Stepwise mutation of a minibinder against a WD40 repeat domain-containing protein

The target is a WD40 repeat domain-containing protein from an unclassified Amycolatopsis.

Target sequence, possibly a single domain of the protein: MRRWFREAAPPQISFATKSGEFRDIRTLTGHALPVTSLAFGPDGRSLASGSDDRTITVWTLADGTMKSTLRGHTDMVLALAYSPDGATLASGSQDGTLRLWDVATGLQIGRPLESGAGYVWSLAPSADGASLVAANGSTVVEWPLSRGAWLDRAGRPVAS

Starting minibinder, 63 residues: MYLVAALSKDAEEFVKENGWKIAKAEKLKNGEKIITFFLPDEESLEKFKKWGENSALYAYVKL

Modelled complex:
């Protein structure tokens, strides 16, 4: 890679989409440091990406544009999960917090959630969609989330 | 190494058949799944891409 040693190329996400009868690969560029997490919205119309640059970008996949950039984490964003209805995005970070975001506005919902159990490196909705399951360091933390709890930040962790 | 997210009905089975490590699987109401997984090298990525051309919506990034 002699011609590129002066400066590394910006991080990019490759996205395969369909337009009519053709498959097209698009490049999504906007993060300043490596992308470390990806999540599709449940309807396949949005993608969220989390990065070493401590931000999250939500992409509109129909045209490949950035819908919003979500700022607040103070370290790498390691995990992302959408709520089942796609209205809320959860993010987990090396800063030890889980944050909730309103996808339509790009604004953080409430305060950061902290279990005290270390990095939040994986997130998923539970099978029934009633909670958000987080991997924190070496433990599993479950945040009981109803739709109201996602919006109200009322859930408390259930550590294992 | 690559991080991949895929939306399809069949990607989880294909990923398991190839022995690739799944980070997360999420089942959707319509029977599709969102699968997040790792691929060890570019050869594996090209194999997934060939399968996925008509089978999945997917995004990937090099780690």
């Amino acid at each position: 890679m002699r011609r590129w040693f002066r400066e590394a190329a910006p991080p990019q996400i490759s996205f395969a989409t369909k337009s009519g009868e053709f498959r097209d690969i698009r490049t999504l560029t906007g993060h300043a440091l490596p992308v470390t997490s990806l999540a599709f919205g449940p309807d396949g119309r949005s993608l969220a990406s989390g990065s070493d640059d401590r931000t999250i970008t939500v992409w509109t996949l129909a045209d490949g544009t950035m819908k919003s950039t979500l700022r607040g984490h103070t370290d790498m964003v390691l995990a992302l999960a959408y709520s089942p209805d796609g209205a809320t995005l959860a993010s987990g970070s090396q800063d030890g917090t889980l944050r909730l975001w309103d996808v339509a506005t790009g604004l953080q919902i409430g305060r950061p959630l902290e279990s005290g159990a270390g990095y939040v490196w994986s997130l998923a909705p539970s099978a029934d969609g009633a909670s958000l399951v987080a991997a924190n360091g070496s433990t599993v933390v479950e945040w009981p989330l109803s739709r109201g709890a996602w919006l109200d930040r009322a859930g408390r962790p259930v550590a294992s | 190494m690559y991080l991949v997210a895929a939306l399809s009905k069949d990607a989880e089975e294909f990923v398991k058949e190839n022995g690739w490590k799944i980070a997360k699987a999420e089942k959707l109401k319509n029977g599709e799944k969102i699968i997040t997984f790792f691929l060890p090298d570019e050869e594996s990525l090209e194999k997934f891409k060939k399968w996925g051309e008509n089978s999945a919506l997917y995004a990937y990034v090099k780690l």

All structures and binding outcomes described here are computational predictions, and none comes from an assay.

Step 1. Once the mutation of leucine 3 to glutamine is introduced in strand 1, the design is predicted to become a weaker binder. Leu3 rests against target Ser37 and Leu38, whereas Gln3 hydrogen bonds to the backbone of target Thr36 and Leu38. The polar contacts probably do not repay the loss of hydrophobic packing and the cost of removing water from the amide. The starting design remains the current lead.

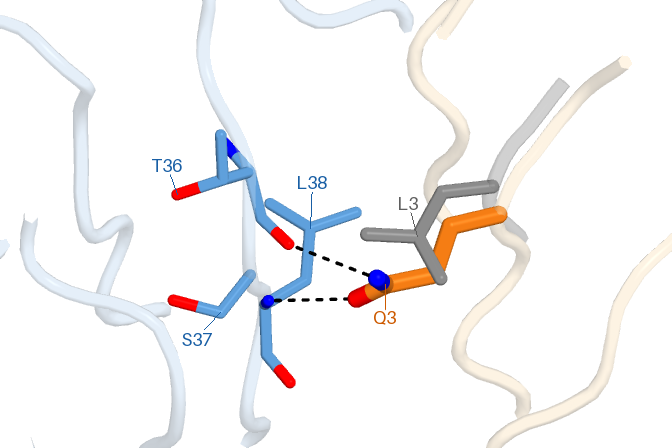
Binder leucine 3 (gray) to glutamine (orange), with target Thr36, Ser37 and Leu38 in blue. Throughout, dashed lines are the polar contacts of just the one model drawn; the text follows the consensus of the predictions, so the two can differ.

Step 2. Incorporating tyrosine 58 to methionine in strand 4 is expected to leave affinity about unchanged. Tyr58 lies against target Ala16 and shares a backbone hydrogen bond with it. Met58 gives up the packing but keeps the bond, which suggests that strand pairing matters more here than the aromatic ring. The current lead keeps tyrosine.

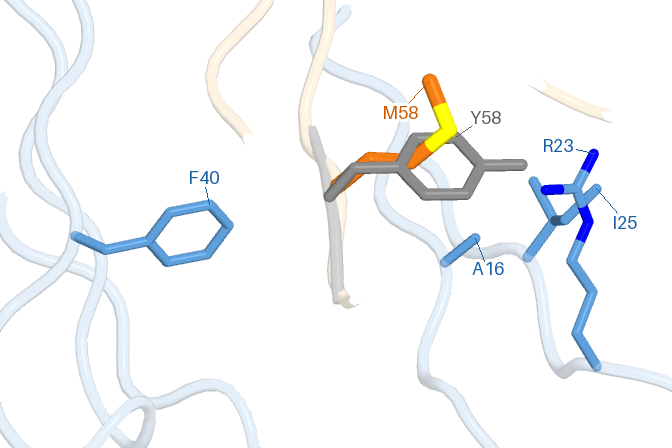
Binder tyrosine 58 to methionine, with target Ala16, Arg23, Ile25 and Phe40.

Step 3. Predicted binding after mutation of tyrosine 58 to glycine is much weaker. The variant cannot be placed reliably on the target, so the fate of the pairing with target Ala16 is unknown. Since methionine is tolerated, loss of the ring is an unlikely cause. More plausibly, glycine's flexibility and low strand propensity loosen strand 4.

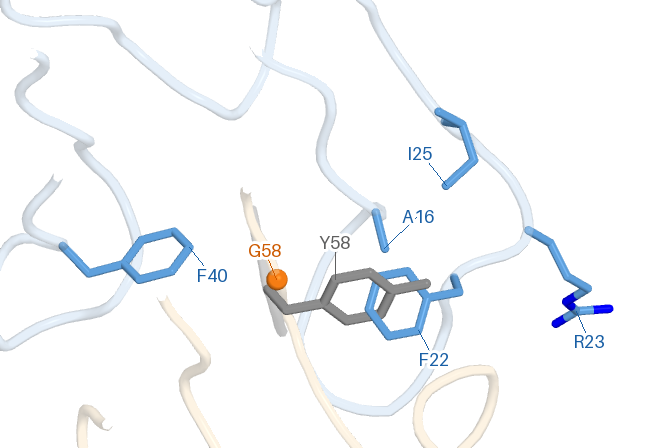
Binder tyrosine 58 to glycine, with target Ala16, Phe22, Arg23, Ile25 and Phe40.

Step 4. Once serine 55 to aspartate is introduced, the design is modelled as neither a tighter nor a weaker binder. This position lies in a binder loop, and neither residue makes a persistent contact with the target. The added charge presumably faces solvent, and the mutation is not retained.

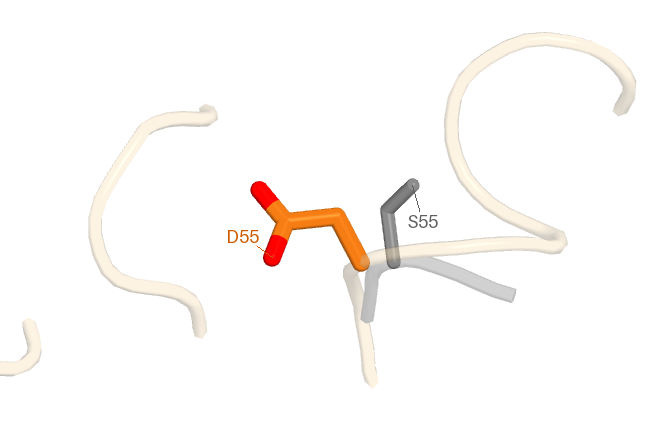
Binder serine 55 to aspartate, with no target residue near enough to be drawn.

Step 5. Incorporating leucine 28 to tryptophan in strand 2 is predicted to reduce affinity sharply. Leu28 sits against Pro42 in a target loop, a suitable pairing of nonpolar groups, while the tryptophan variant has no well-defined bound position. The indole may be too bulky for this site, although there is no dependable structure to show a clash.

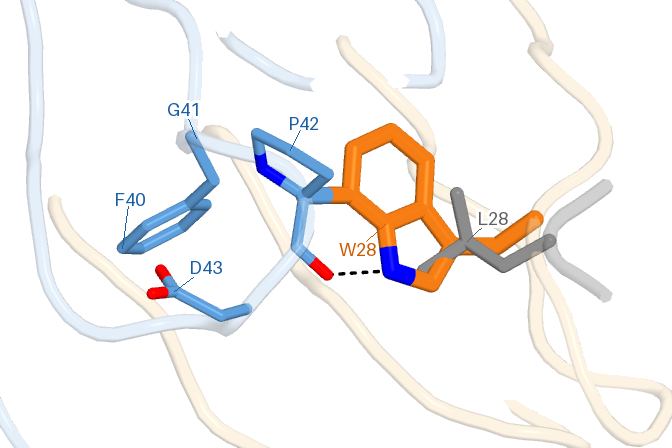
Binder leucine 28 to tryptophan, with target Phe40, Gly41, Pro42 and Asp43.

Step 6. Computed binding after mutation of glutamate 53 to glutamine in helix 2 is about the same. Glu53 leans on target Arg23 and hydrogen bonds to it through the binder backbone. Gln53 only grazes target Thr17, Lys18 and Ser19, and binder Ala59 loses contact with target Phe15. The Arg23 contact therefore appears dispensable. The current lead is unchanged.

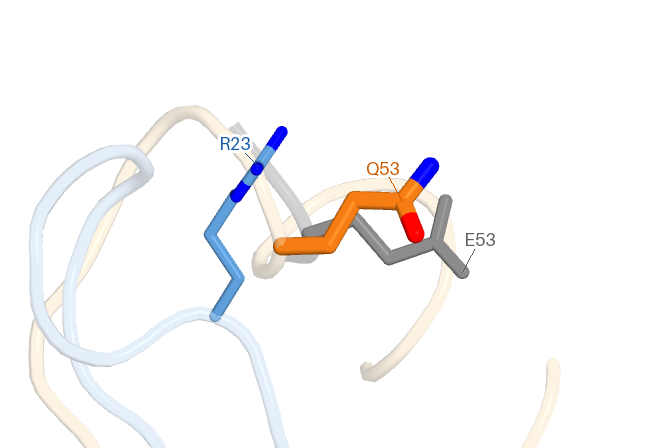
Binder glutamate 53 to glutamine, with target Arg23.

Step 7. Once alanine 59 to isoleucine is introduced in strand 4, the design is predicted to become a far weaker binder. The Ala59 methyl group nestles among target Phe15, Phe40 and Leu47, and with isoleucine no trustworthy complex emerges. Although these surroundings are hydrophobic, a larger side chain may hold the binder strand too far away for its backbone to pair with the target.

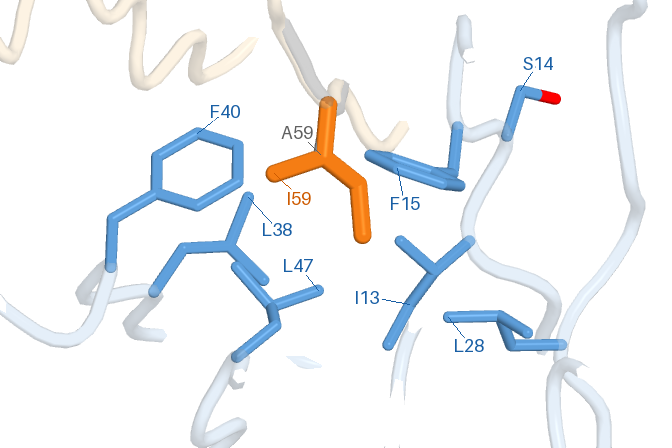
Binder alanine 59 to isoleucine, overlaid on the earlier design's pose, with target residues including Phe15, Leu38, Phe40 and Leu47.

Step 8. Incorporating alanine 5 to asparagine in strand 1 is expected to boost affinity. Ala5 touches only target Phe40. Asn5 extends along target Leu38, Ala39 and Phe40 and hydrogen bonds to the Phe40 backbone. The short amide seems to satisfy an exposed backbone group on this target strand while adding packing, whereas Gln3 traded packing away. This variant becomes the current lead.

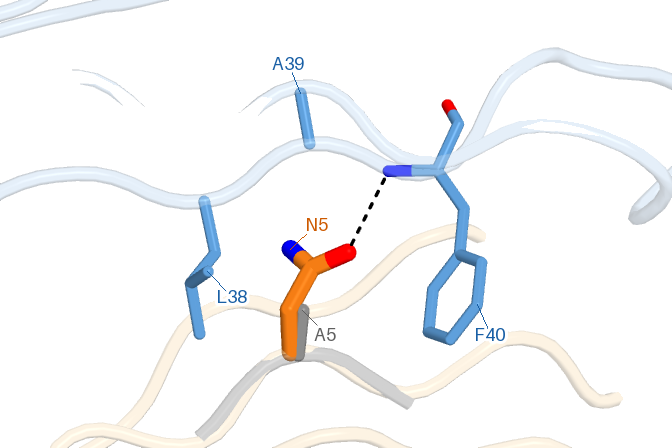
Binder alanine 5 to asparagine, with target Leu38, Ala39 and Phe40.

Step 9. Modelled binding after mutation of valine 61 to tryptophan in strand 4 is much weaker. In the current lead, Val61 fits against target Ile13 and Val35, but the placement of the variant is uncertain. A site that suits a compact, β-branched residue probably has no room for an indole.

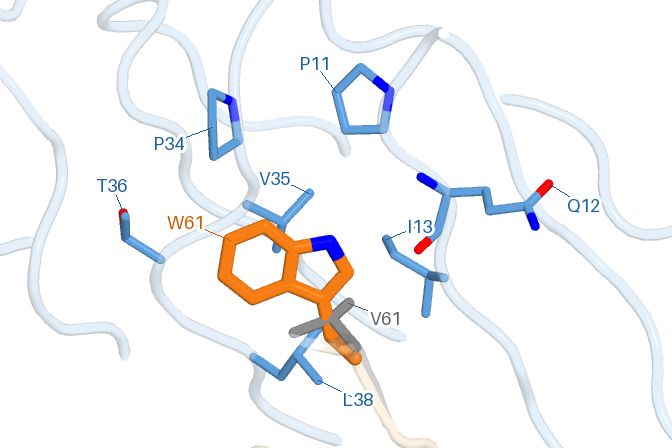
Binder valine 61 to tryptophan, overlaid on the earlier design's pose, with target residues including Gln12, Ile13, Val35 and Leu38.

Step 10. Once lysine 49 to glutamine is introduced in helix 2, the design is predicted to bind neither more tightly nor more weakly. Lys49 just brushes target Arg23, and Gln49 makes similarly slight contact with target Arg23 and Ile25. The positive charge seems to matter little at this edge of the interface, and lysine stays.

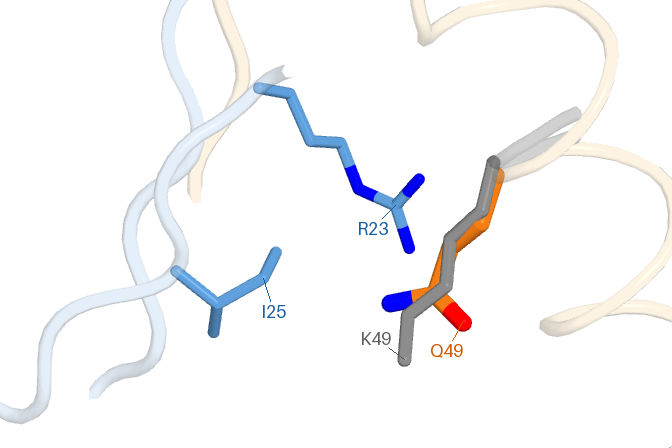
Binder lysine 49 to glutamine, with target Arg23 and Ile25.

Step 11. Incorporating valine 61 to glutamate is expected to reduce affinity greatly. Valine's contacts with target Ile13 and Val35 cannot be followed into the variant, which lacks a reliable binding mode. Burying a carboxylate beside these nonpolar residues is likely to be costly, and glutamate is also longer than valine and less inclined to form a strand.

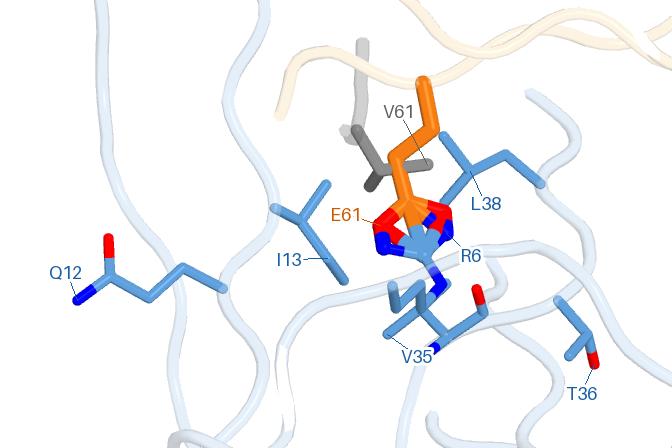
Binder valine 61 to glutamate, with target residues including Arg6, Gln12, Ile13 and Val35.

Step 12. Predicted binding after mutation of valine 61 to threonine is stronger. Thr61 preserves the packing against target Ile13 and Val35 and adds a hydrogen bond to the backbone of target Gln12. Elsewhere, binder Leu3 picks up contact with target Leu38. Unlike tryptophan or glutamate, threonine closely matches valine in shape, which probably lets it supply a hydroxyl without spoiling the fit. The current lead now carries Asn5 and Thr61.

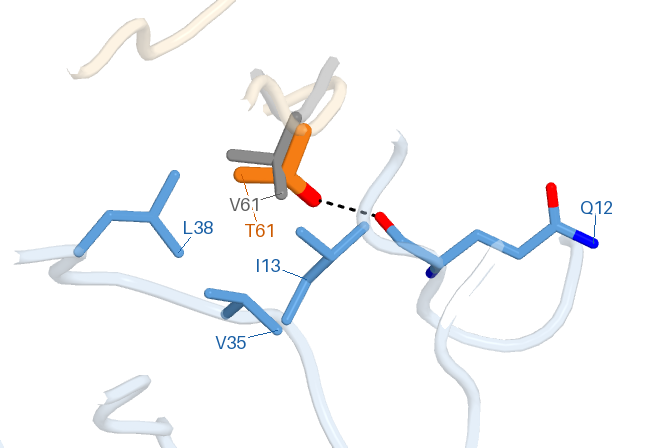
Binder valine 61 to threonine, with target Gln12, Ile13, Val35 and Leu38.

Step 13. Once asparagine 5 to aspartate is introduced, the design is computed to bind about as tightly as before. In the current lead, Asn5 hydrogen bonds to the backbone of both target Leu38 and Phe40. Asp5 keeps the Phe40 bond and the packing along target Leu38, Ala39 and Phe40, but loses the Leu38 bond, consistent with its lack of a side-chain donor. The shared contacts appear sufficient. Asparagine stays in place.

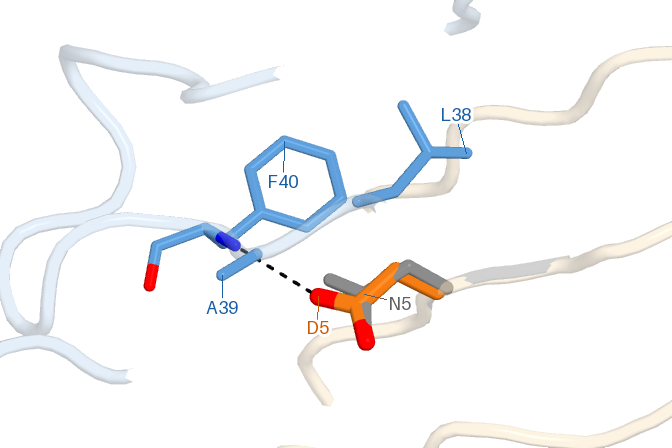
Binder asparagine 5 to aspartate, with target Leu38, Ala39 and Phe40.

Step 14. Incorporating alanine 59 to glycine is predicted to cause a large drop in affinity. The methyl group that meets target Phe15, Phe40 and Leu47 is removed, and no convincing bound arrangement remains. Glycine may leave a cavity and make the strand too flexible. Taken with the isoleucine result, this points to a narrow size requirement.

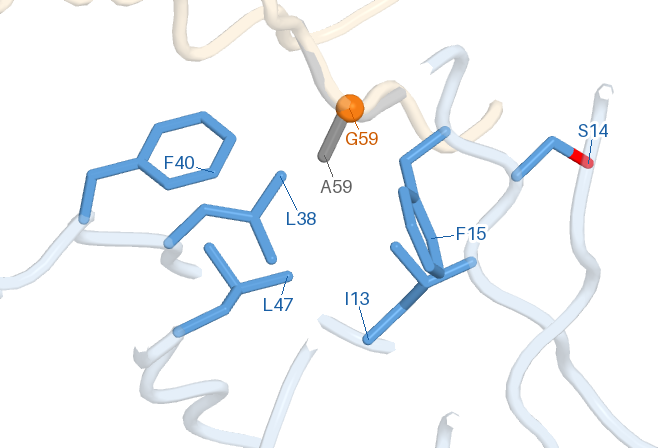
Binder alanine 59 to glycine, with target residues including Phe15, Leu38, Phe40 and Leu47.

Step 15. Expected binding after mutation of glutamate 53 to phenylalanine is about the same. Glu53 has only a glancing contact with target Arg23 in the current lead, whereas Phe53 lies against it. Binder Tyr58 gains contact with target Ile25, while binder Thr61 loses contact with target Ile13. These shifts may offset one another or simply be minor, and the mutation is not kept.

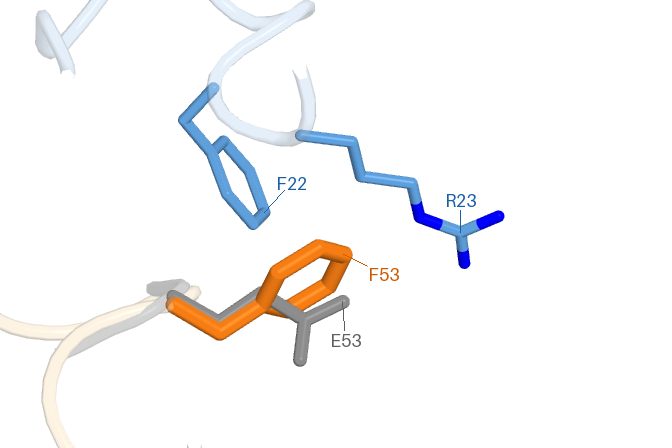
Binder glutamate 53 to phenylalanine, with target Phe22 and Arg23.

Step 16. Once alanine 59 to leucine is introduced, the design is modelled as a much weaker binder. Alanine's fit among target Phe15, Phe40 and Leu47 again gives way to an ill-defined complex. Leucine lacks the β-branch of isoleucine yet also fares poorly, so excess volume is the likelier problem for both.

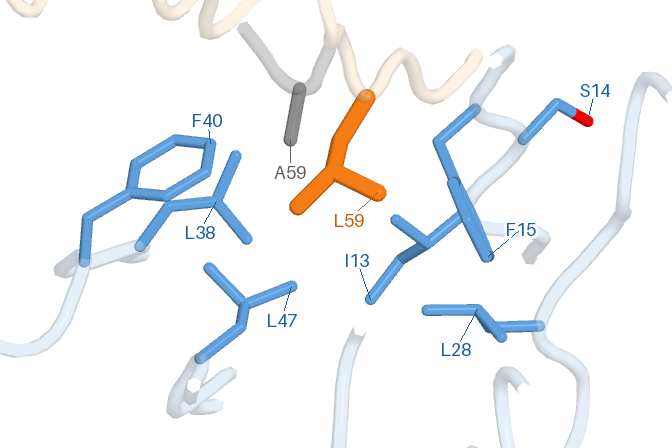
Binder alanine 59 to leucine, overlaid on the earlier design's pose, with target residues including Phe15, Leu38, Phe40 and Leu47.

Step 17. Incorporating leucine 57 to serine in strand 4 is predicted to boost affinity. Leu57 contacts target Thr17, Phe40 and Gly44. Ser57 no longer reaches Gly44, but stays against Thr17 and Phe40 and hydrogen bonds to the backbone of target Lys18. Binder Lys49 also settles against target Ile25, while binder Thr61 loses target Ile13. A small hydroxyl side chain probably suits the exposed backbone of this target loop better than leucine does. Ser57 joins Asn5 and Thr61 in the current lead.

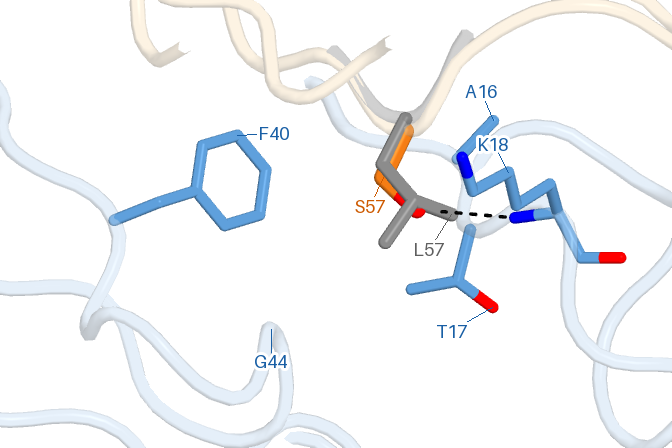
Binder leucine 57 to serine, with target Ala16, Thr17, Lys18, Phe40 and Gly44.

Step 18. Computed binding after mutation of glutamate 53 to phenylalanine, now alongside binder Ser57, is about the same. Glu53 has no lasting target contact in this background. Phe53 packs against target Arg23 and bonds to it through the binder backbone, and binder Asn54 also gains a hydrogen bond to that arginine. The added contacts bring no clear predicted benefit, again suggesting that this site contributes little. Glutamate is retained.

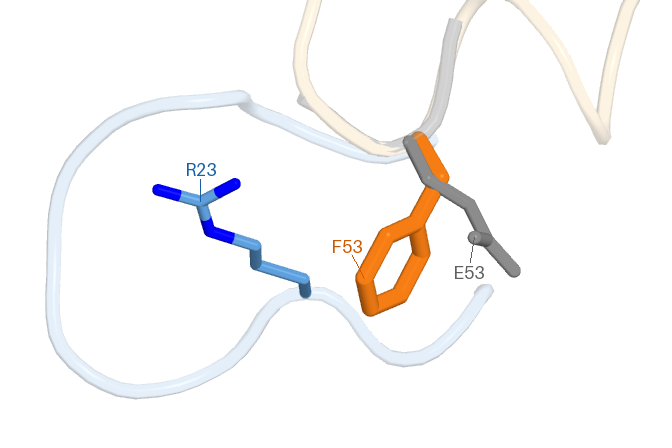
Binder glutamate 53 to phenylalanine, shown beside target Arg23.

The best design overall combines alanine 5 to asparagine, valine 61 to threonine and leucine 57 to serine. It is predicted to bind far better than the starting design, and its interface is modelled with confidence.

Final minibinder: MYLVNALSKDAEEFVKENGWKIAKAEKLKNGEKIITFFLPDEESLEKFKKWGENSASYAYTKL

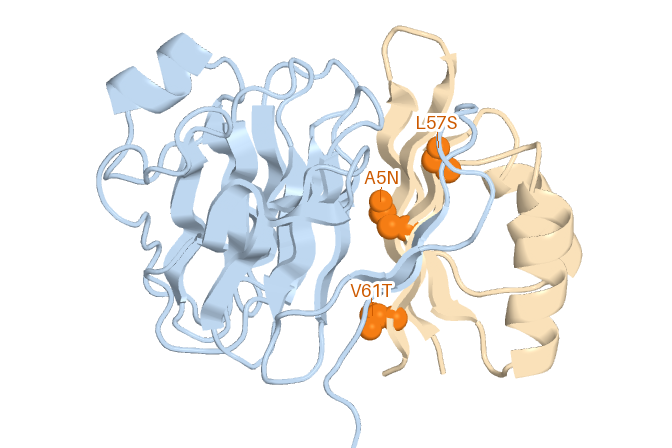
The whole final complex, with the target in pale blue, the binder in pale orange and the side chains that differ from the start as orange spheres.

Against this target, the predictions favor a binder whose strand 4 pairs with a target strand, with binder Tyr58 and Tyr60 making backbone hydrogen bonds to target Ala16 and Ser14. Binder position 58 accepts tyrosine or methionine. Position 59, facing target Phe15, Phe40 and Leu47, favors alanine over both the smaller and the larger residues tried.

The predictions also favor short polar side chains that reach target backbone while preserving packing: serine at binder position 57 for target Lys18, threonine at 61 for target Gln12, and asparagine or aspartate at 5 for target Phe40. Leucine is preferred to the alternatives tried at binder position 3, against target Ser37 and Leu38, and at 28, against target Pro42.

Other modelled contacts are untested by mutation. Binder Leu7 and Ile34 cover target Phe40, binder Lys24 bonds to the backbone of target Leu80 and Leu123, binder Glu26 rests on target Pro125, and binder Glu32 forms a salt bridge with target Lys18.

The predictions disfavor glycine at binder positions 58 and 59, added bulk at 28, 59 and 61, glutamate at 61 and glutamine at 3. The mutations tried at binder positions 49, 53 and 55 make little difference to predicted affinity.